User: The chemical problem at this site is a greasy patch with charges around it. Tryptophan, isoleucine, methionine and valine side chains line neighbouring strands, while acidic and basic residues sit close by. A binder has to cover the grease without stranding its own charges. The target is a DUF6879 family protein from an unclassified Streptomyces, and the sequence may be one domain of it.
Target: MAELVRSRRSSISRGVRMRRARIVSEPVSEYIKYEYDVTERHNVAAGEEVRWLPRRRAADLALPGADCWLIDQEIVIFNHIDGNGNWNPATGMEVRSDPATARMVDSAFESVGERAVPHTAYQPR
The binder is a nanobody, numbered sequentially along the chain rather than by an antibody scheme.
Starting nanobody: QVQLQESGGGLVQAGGSLRLSCAASGRTSSLQTTGWFRQAPGKEREFVAAILLRFGVGKYVDSVKGRFTISRDNSKNTVYLEMNSLKPEDTAVYYCGAGLRLRYLGRSEDDYDYWGQGTQVTVSS

The predicted pose of the binder on its target:
């Protein structure tokens, strides 16, 4: 699963809008099935807008090379997985503030969001 | 409905160290950020440091970089400010603020929704 998260200030609601895009390979694993089953009570209940995109429908998108968060369209946090599939808290987080990286991640987030389906409309296969 | 309590202030000689704590109680699961501000007599409250609670990522005002370290212990709902190599100009009342929004550049008082009552730090020469 690839995951992109954007936290952005809303000019309309004066709050923060948190949107999560999950790009998954189908048929999904047991882990992804669990993530899907808990999404409503964990992410949506916390106010996140969650969307899903089968990886087959993302083949022509330029995506970030790692899972990431984009905060206030300024700060990107990359979460790097090592060669064994593990996240090391000492070395697995990279913080970026350069505008080019923020724009690249924001563009990828928008491209995924246009194709992705809302959690309520997604049926994992 | 979050309450914040600062502790750890006091009188210290120049070059000394103090550790401030900001303990949060109430509905703490919604908190996204904690920041430290300070106010010397006759001056405006100024930003010192902030931390993103989810990631443990901190930011500092230039005058304290290398001397102060912000950290958090989410299991105790507590944020720490470790202050080393203290100078007389660090003398102030230190306030912690906590925010509900995921904001990386929380240098403004307006980025924080809850405030503690402050703890005095006095650095004698």
């Amino acid at each position: 699963m690839a995951e992109l998260v954007r936290s952005r200030r809303s000019s309309i609601s004066r709050g923060v809008r948190m949107r999560r895009a999950r790009i998954v390979s189908e048929p999904v694993s047991e882990y992804i099935k669990y993530e899907y089953d808990v999404t409503e009570r964990h992410n949506v209940a916390a106010g996140e807008e969650v969307r899903w995109l089968p990886r087959r429908r993302a083949a022509d998108l330029a995506l970030p090379g790692a899972d990431c968060w984009l905060i206030d369209q300024e700060i990107v946090i990359f979460n790097h997985i090592d060669g064994n599939g593990n996240w090391n808290p000492a070395t697995g987080m990279e913080v970026r503030s350069d505008p080019a990286t923020a724009r690249m991640v924001d563009s990828a987030f928008e491209s995924v969001g246009e194709r992705a389906v809302p959690h309520t409309a997604y049926q994992p296969r | 409905q979050v309450q914040l309590q600062e502790s750890g202030g006091g009188l210290v000689q120049a070059g000394g160290s103090l550790r401030l704590s900001c303990a949060a109680s109430g509905r703490t699961s919604s908190l996204q950020t904690t920041g430290w501000f300070r106010q010397a007599p006759g001056k405006e409250r100024e930003f010192v440091a902030a931390i993103l609670l989810r990631f443990g990522v901190g930011k500092y005002v230039d005058s304290v970089k290398g001397r102060f370290t912000i950290s958090r212990d989410n299991s105790k709902n507590t944020v720490y400010l470790e202050m080393n190599s203290l100078k007389p100009e660090d003398t102030a009342v230190y306030y912690c603020g906590a925010g509900l929004r995921l904001r990386y550049l929380g240098r403004s008082e307006d980025d924080y929704d809850y405030w503690g009552q402050g703890t005095q730090v006095t650095v004698s020469s």
What holds it in place?

Reply: Two loops do. In CDR2, the binder's Phe55 covers the target's Trp69, Ile77 and Met93, with Arg54 and Val57 beside it. In CDR3, Leu102 sits against the target's Ser7, Trp69 and Ile71, and Tyr104 against Ile75. Structures and verdicts here are all computed, not measured: each change is judged by how good the interface looks in a predicted complex. The starting design is the first parent.

User: The first candidate carries p.Phe55Ile/p.Tyr104Trp. How does it do?

Reply: It underperforms the parent in silico, so the parent stays. Phe55 loses its ring and Tyr104 gains a larger one, and the model no longer settles on a reliable pose, so the new contacts can't be read. A likely factor is the loss of an aromatic face against the target's Trp69, but two changes arrive together and neither can be blamed alone.

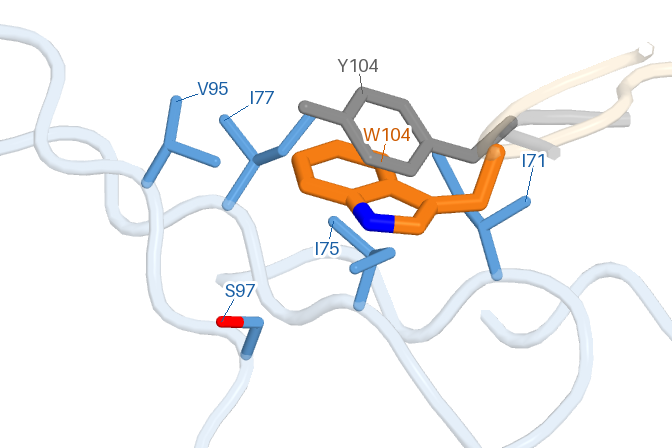
Binder change p.Tyr104Trp, old side chain gray and new one orange, laid onto the parent's pose beside target Ile71, Ile75, Ile77, Val95 and Ser97 in blue. These views use one predicted model apiece and draw its polar contacts as dashes; a bond that most other predictions lack is treated as absent in the text.

User: And p.Asp111Phe, on the same parent?

Reply: The predicted effect is negative, and the parent is kept. Asp111 lies in CDR3 and has no lasting contact with the target, so no visible interaction is given up. With Phe111 the predicted placement becomes unreliable, and the contacts don't explain why.

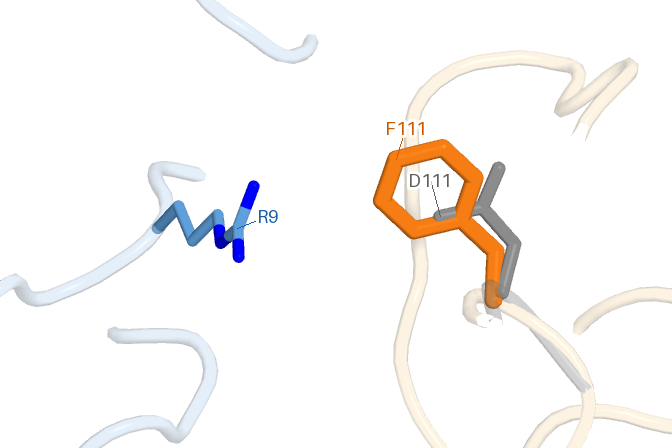
Binder change p.Asp111Phe, laid onto the parent's pose near target Arg9.

User: Next is p.Tyr104Arg alone. What do the predictions say?

Reply: This change is computed to be unfavorable, so the starting design remains the parent. Tyr104 rests against the target's Ile75. Acidic Asp72 and Glu74 are near enough to make arginine look tempting, yet no dependable pose emerges. The probable reason is that a charged side chain is a poor partner for Ile75.

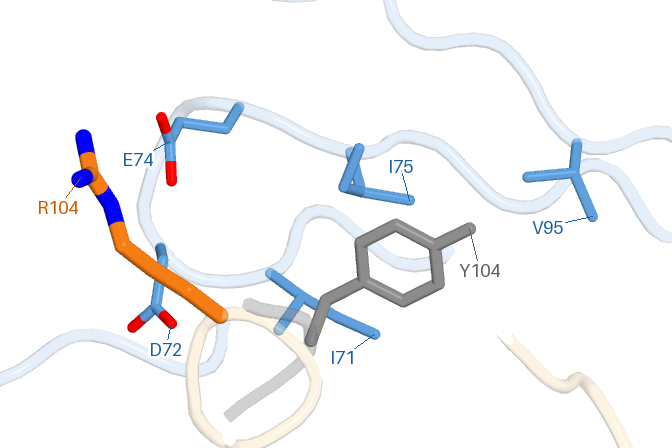
Binder change p.Tyr104Arg, laid onto the parent's pose with target Ile71, Asp72, Glu74, Ile75 and Val95.

User: What about p.Phe55Leu/p.Arg101Gly?

Reply: The modelled interface deteriorates, and the parent doesn't change. Phe55 covers Trp69, Ile77 and Met93, while Arg101 in CDR3 lies along the target's Val16. Leucine stays greasy but has no ring, and glycine has no side chain to offer Val16. Lost contact surface is a reasonable inference, though the pose is too uncertain to show it, and the pair can't be split.

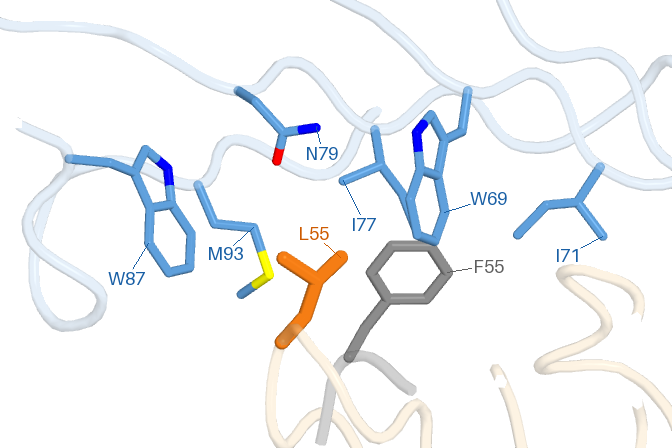
Binder change p.Phe55Leu, with target Trp69, Ile71, Ile77, Asn79, Trp87 and Met93.

User: Then p.Phe55Val, with nothing else altered?

Reply: It is predicted to impair binding, and the parent holds. Here position 55 is tested by itself. Valine is greasy like phenylalanine but much smaller, so it probably fills too little of the space between Trp69, Ile77 and Met93. The model finds no trustworthy pose for it.

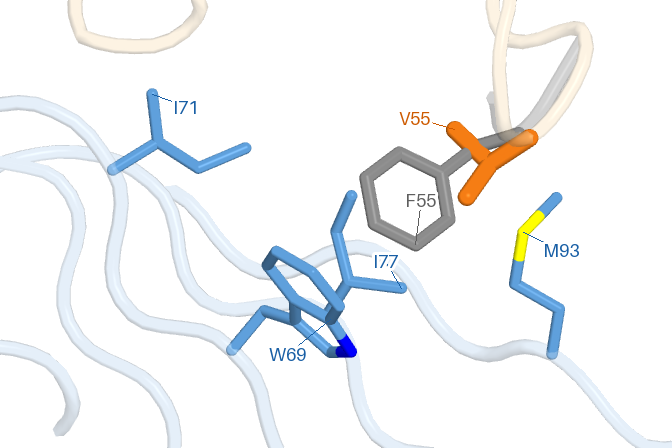
Binder change p.Phe55Val, laid onto the parent's pose among target Trp69, Ile71, Ile77 and Met93.

User: The next candidate combines p.Tyr104Leu/p.Asp111Phe. Does it hold up?

Reply: It outperforms the parent in silico and becomes the new parent. Leu104 keeps the contact with Ile75, and its backbone now hydrogen-bonds to the target's Asp72. Phe111 still has no lasting contact. Elsewhere, Leu52 and Phe55 reach Ile71 and the backbone of Leu100 bonds to the target's Arg17, while Arg101 gives up Val16. An aliphatic side chain plausibly suits Ile75. Since p.Asp111Phe fails alone on the starting design, it isn't enough by itself, but p.Tyr104Leu is never tried alone, so the credit stays with the pair.

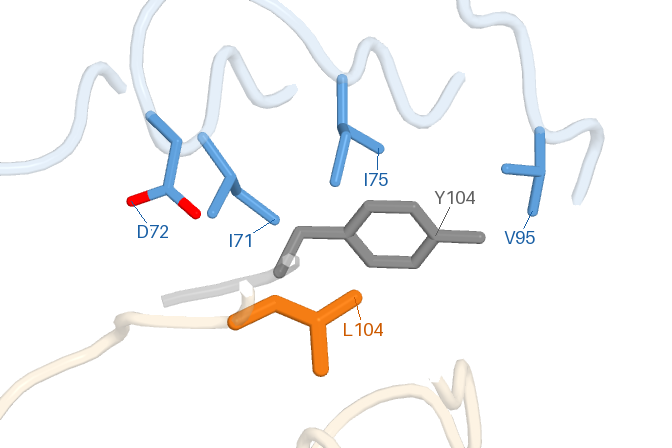
Binder change p.Tyr104Leu, with target Ile71, Asp72, Ile75 and Val95.

User: On this new parent, what does p.Leu104Ile do?

Reply: The modelled interface deteriorates badly, and the parent with Leu104 is kept. Leucine there touches Ile75 and bonds to Asp72 through its backbone; with isoleucine, no pose can be trusted. The two side chains have the same atoms and similar greasiness, so the inference is that shape matters here as well as polarity.

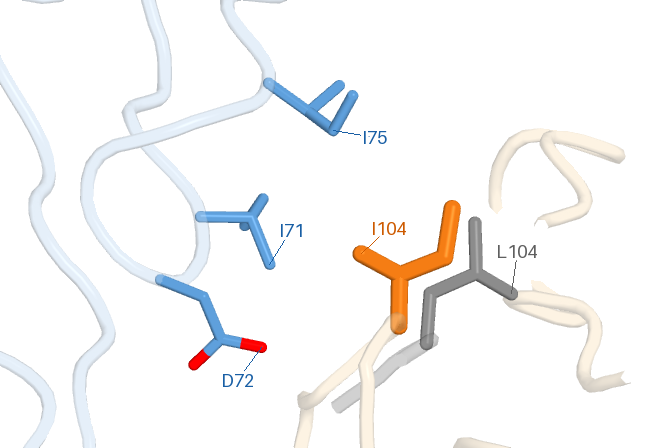
Binder change p.Leu104Ile, with target Ile71, Asp72 and Ile75.

User: How about p.Phe55Thr/p.Leu105Asn?

Reply: This candidate is computed to be strongly unfavorable, leaving the parent as it was. Phe55 now covers Trp69, Ile71, Ile77 and Met93. Leu105 lies against Asp72, Glu74 and Ile75, with a backbone hydrogen bond to Asp72. Threonine is small and partly polar, which likely suits that greasy pocket badly. The asparagine may matter too; the two effects can't be separated, and the pose is unreliable.

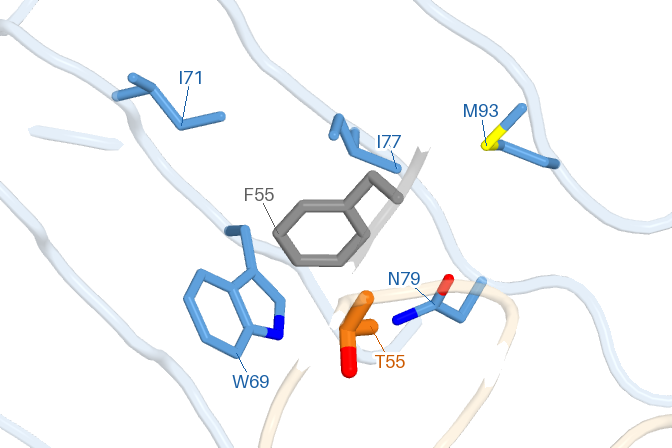
Binder change p.Phe55Thr, with target Trp69, Ile71, Ile77, Asn79 and Met93.

User: And p.Phe55Ser/p.Arg101Ser?

Reply: The predicted effect is strongly negative, so the parent carries on. Arg101 has only a slight contact with the target's Arg17 in this parent, so little is visibly at stake there. Phe55 has much more to lose, and serine is both tiny and polar. That makes position 55 the likelier source of trouble, but this remains an inference from a double change without a dependable pose.

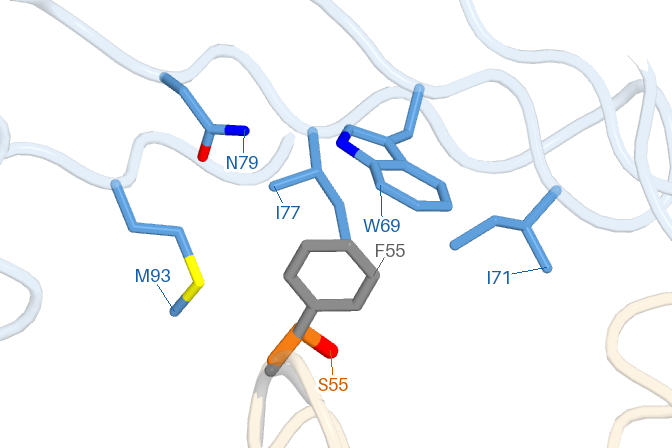
Binder change p.Phe55Ser, laid onto the parent's pose with target Trp69, Ile71, Ile77, Asn79 and Met93.

User: Now p.Arg101Trp/p.Leu102Asn. What is the verdict?

Reply: It is predicted to impair binding by a wide margin, and the parent is unchanged. Leu102 sits among the target's Met18, Trp69 and Ile71, where a polar asparagine is a probable mismatch. Trp101 replaces an arginine that does little here. No confident arrangement comes out, so the share of each change stays unknown.

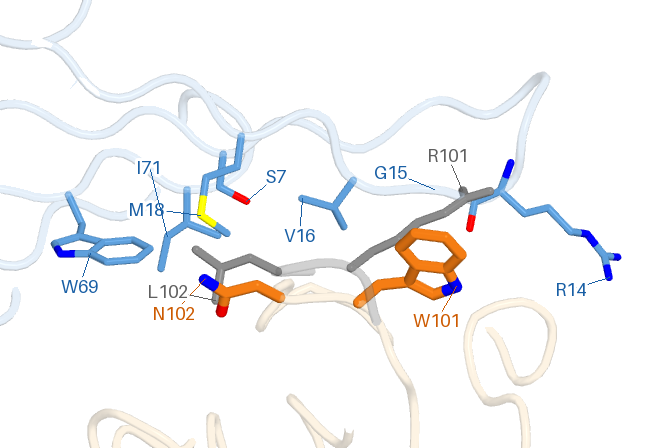
Binder changes p.Arg101Trp and p.Leu102Asn, with target Ser7, Arg14, Gly15, Val16, Met18, Trp69 and Ile71.

User: What if p.Phe55Ile is made alone on this parent?

Reply: It underperforms heavily in silico, and Phe55 stays. This is a clean test of the position. Isoleucine is greasy, so polarity isn't the issue; the missing ring and smaller bulk probably are, given that Phe55 meets Trp69, Ile71, Ile77 and Met93 at once. The pose again can't be relied on.

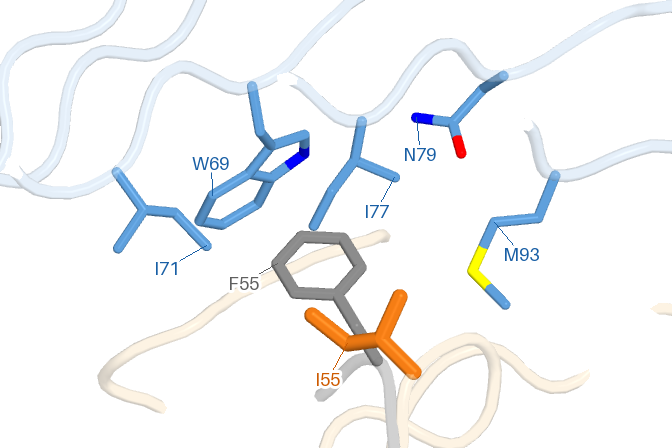
Binder change p.Phe55Ile, with target Trp69, Ile71, Ile77, Asn79 and Met93.

User: Tyrosine keeps the ring. How does p.Phe55Tyr/p.Leu105Asp fare?

Reply: Much worse than the parent, by prediction, so nothing is carried forward. Tyrosine adds a polar hydroxyl to a ring surrounded by greasy residues, which may be costly. But Leu105, next to Asp72, Glu74 and Ile75, becomes an aspartate at the same time. Without a reliable pose, the result doesn't show that tyrosine itself is at fault.

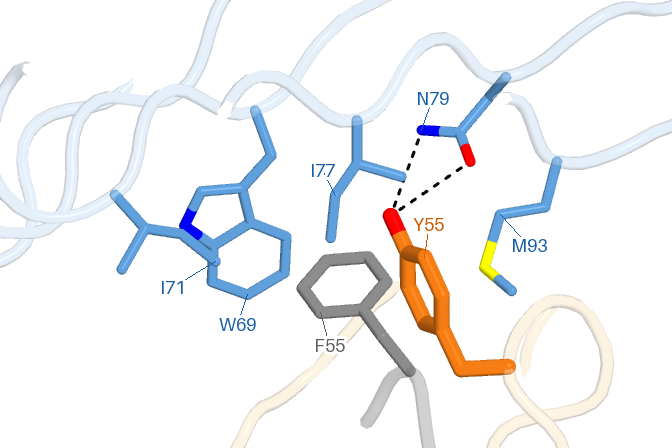
Binder change p.Phe55Tyr, with target Trp69, Ile71, Ile77, Asn79 and Met93.

User: Next comes p.Arg103Thr by itself. What happens?

Reply: The modelled interface improves greatly, and this candidate becomes the parent. Arg103 in CDR3 had a salt bridge with the target's Asp72. Thr103 exchanges it for a hydrogen bond to Asp72 and contact with Val16. The whole pose shifts: Lys59 forms a salt bridge with Glu74, Arg101 returns to Val16 and Phe111 meets Arg9. Leu100 loses its contacts with Arg17, and Leu104 leaves Ile75. Threonine's smaller size may allow the closer fit, but with so much moving, no one contact accounts for the gain.

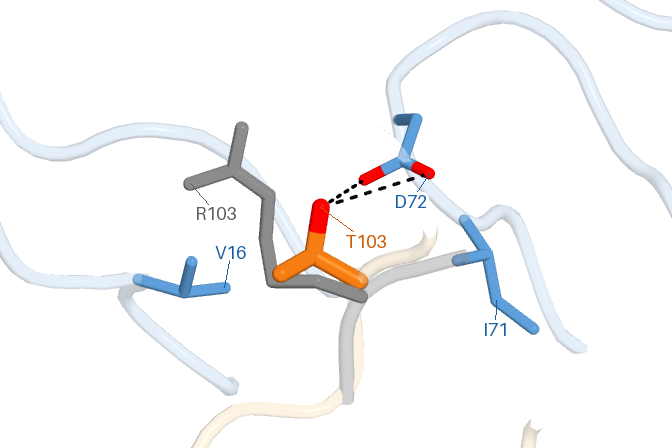
Binder change p.Arg103Thr, with target Val16, Ile71 and Asp72.

User: On that parent, what about p.Arg101Asn/p.Leu105Glu?

Reply: It is computed to be favorable and takes over as the parent. Asn101 touches Gly15 and Val16, and its side chain hydrogen-bonds to the backbone of Val16, a plausible source of the gain. Glu105 bonds to Asp72 through its own backbone, yet its acidic side chain lies close to that same acid, a likely drawback. Phe111 also reaches Gly15. The two changes are never separated, so Glu105 may be helping or merely tolerated.

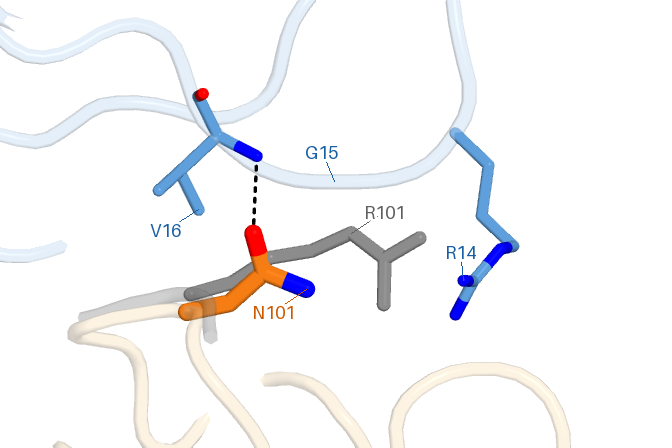
Binder change p.Arg101Asn, with target Arg14, Gly15 and Val16.

User: And p.Phe55Trp/p.Asn101Asp on top of that?

Reply: The predicted effect is negative, so the parent keeps Phe55 and Asn101. This time the contacts can be read. Trp55 touches the same four residues as Phe55: Trp69, Ile71, Ile77 and Met93. Asp101 still meets Gly15 and Val16 but loses the hydrogen bond to Val16's backbone. That loss is a reasonable suspect, though the larger ring could also contribute.

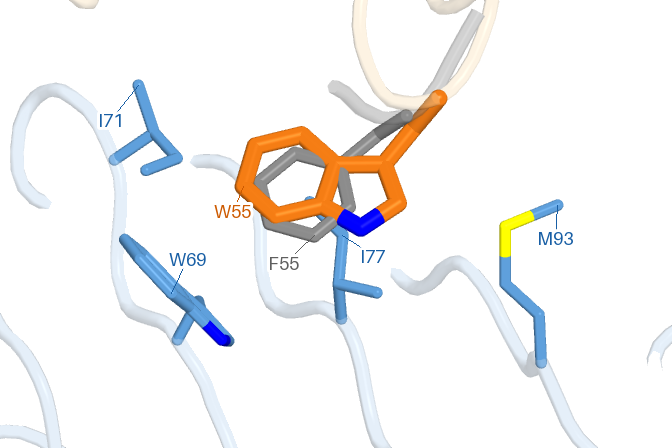
Binder change p.Phe55Trp, with target Trp69, Ile71, Ile77 and Met93.

User: So which design is best overall?

Reply: The candidate with p.Arg101Asn/p.Leu105Glu, built on the earlier gains. It differs from the start by p.Arg101Asn/p.Arg103Thr/p.Tyr104Leu/p.Leu105Glu/p.Asp111Phe, and its modelled interface is far better than the starting one. Whether it truly binds is unknown.
Best design: QVQLQESGGGLVQAGGSLRLSCAASGRTSSLQTTGWFRQAPGKEREFVAAILLRFGVGKYVDSVKGRFTISRDNSKNTVYLEMNSLKPEDTAVYYCGAGLNLTLEGRSEDFYDYWGQGTQVTVSS

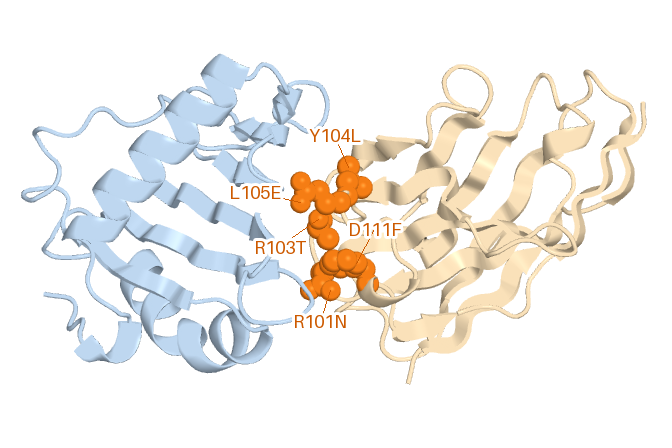
The whole complex, target pale blue and nanobody pale orange, with the side chains that differ from the start as orange spheres.

User: What does this target want from a binder?

Reply: The predictions favor a large, greasy aromatic at position 55, facing Trp69, Ile71, Ile77 and Met93. Seven replacements for phenylalanine all do worse; valine and isoleucine fail alone, while the others come with second changes. Position 102 also appears to want grease against Met18, Trp69 and Ile71, though its only polar test is a double change.

Position 104 favors leucine by Ile75. Arginine and isoleucine each fail there alone, on different parents, and leucine's own gain comes alongside Phe111. At position 103, the small, polar threonine is favored over arginine, with a hydrogen bond to Asp72. At 101, asparagine looks useful for reaching Val16's backbone, but it is only tested with a partner.

Lys59 is a sensible match for Glu74, though no change tests it. Position 105 is unsettled: glutamate appears in the best design despite its nearness to Asp72. The things to avoid are shrinking the side chain at 55, putting a charge at 104, and assuming that a salt bridge always beats a smaller side chain that fits.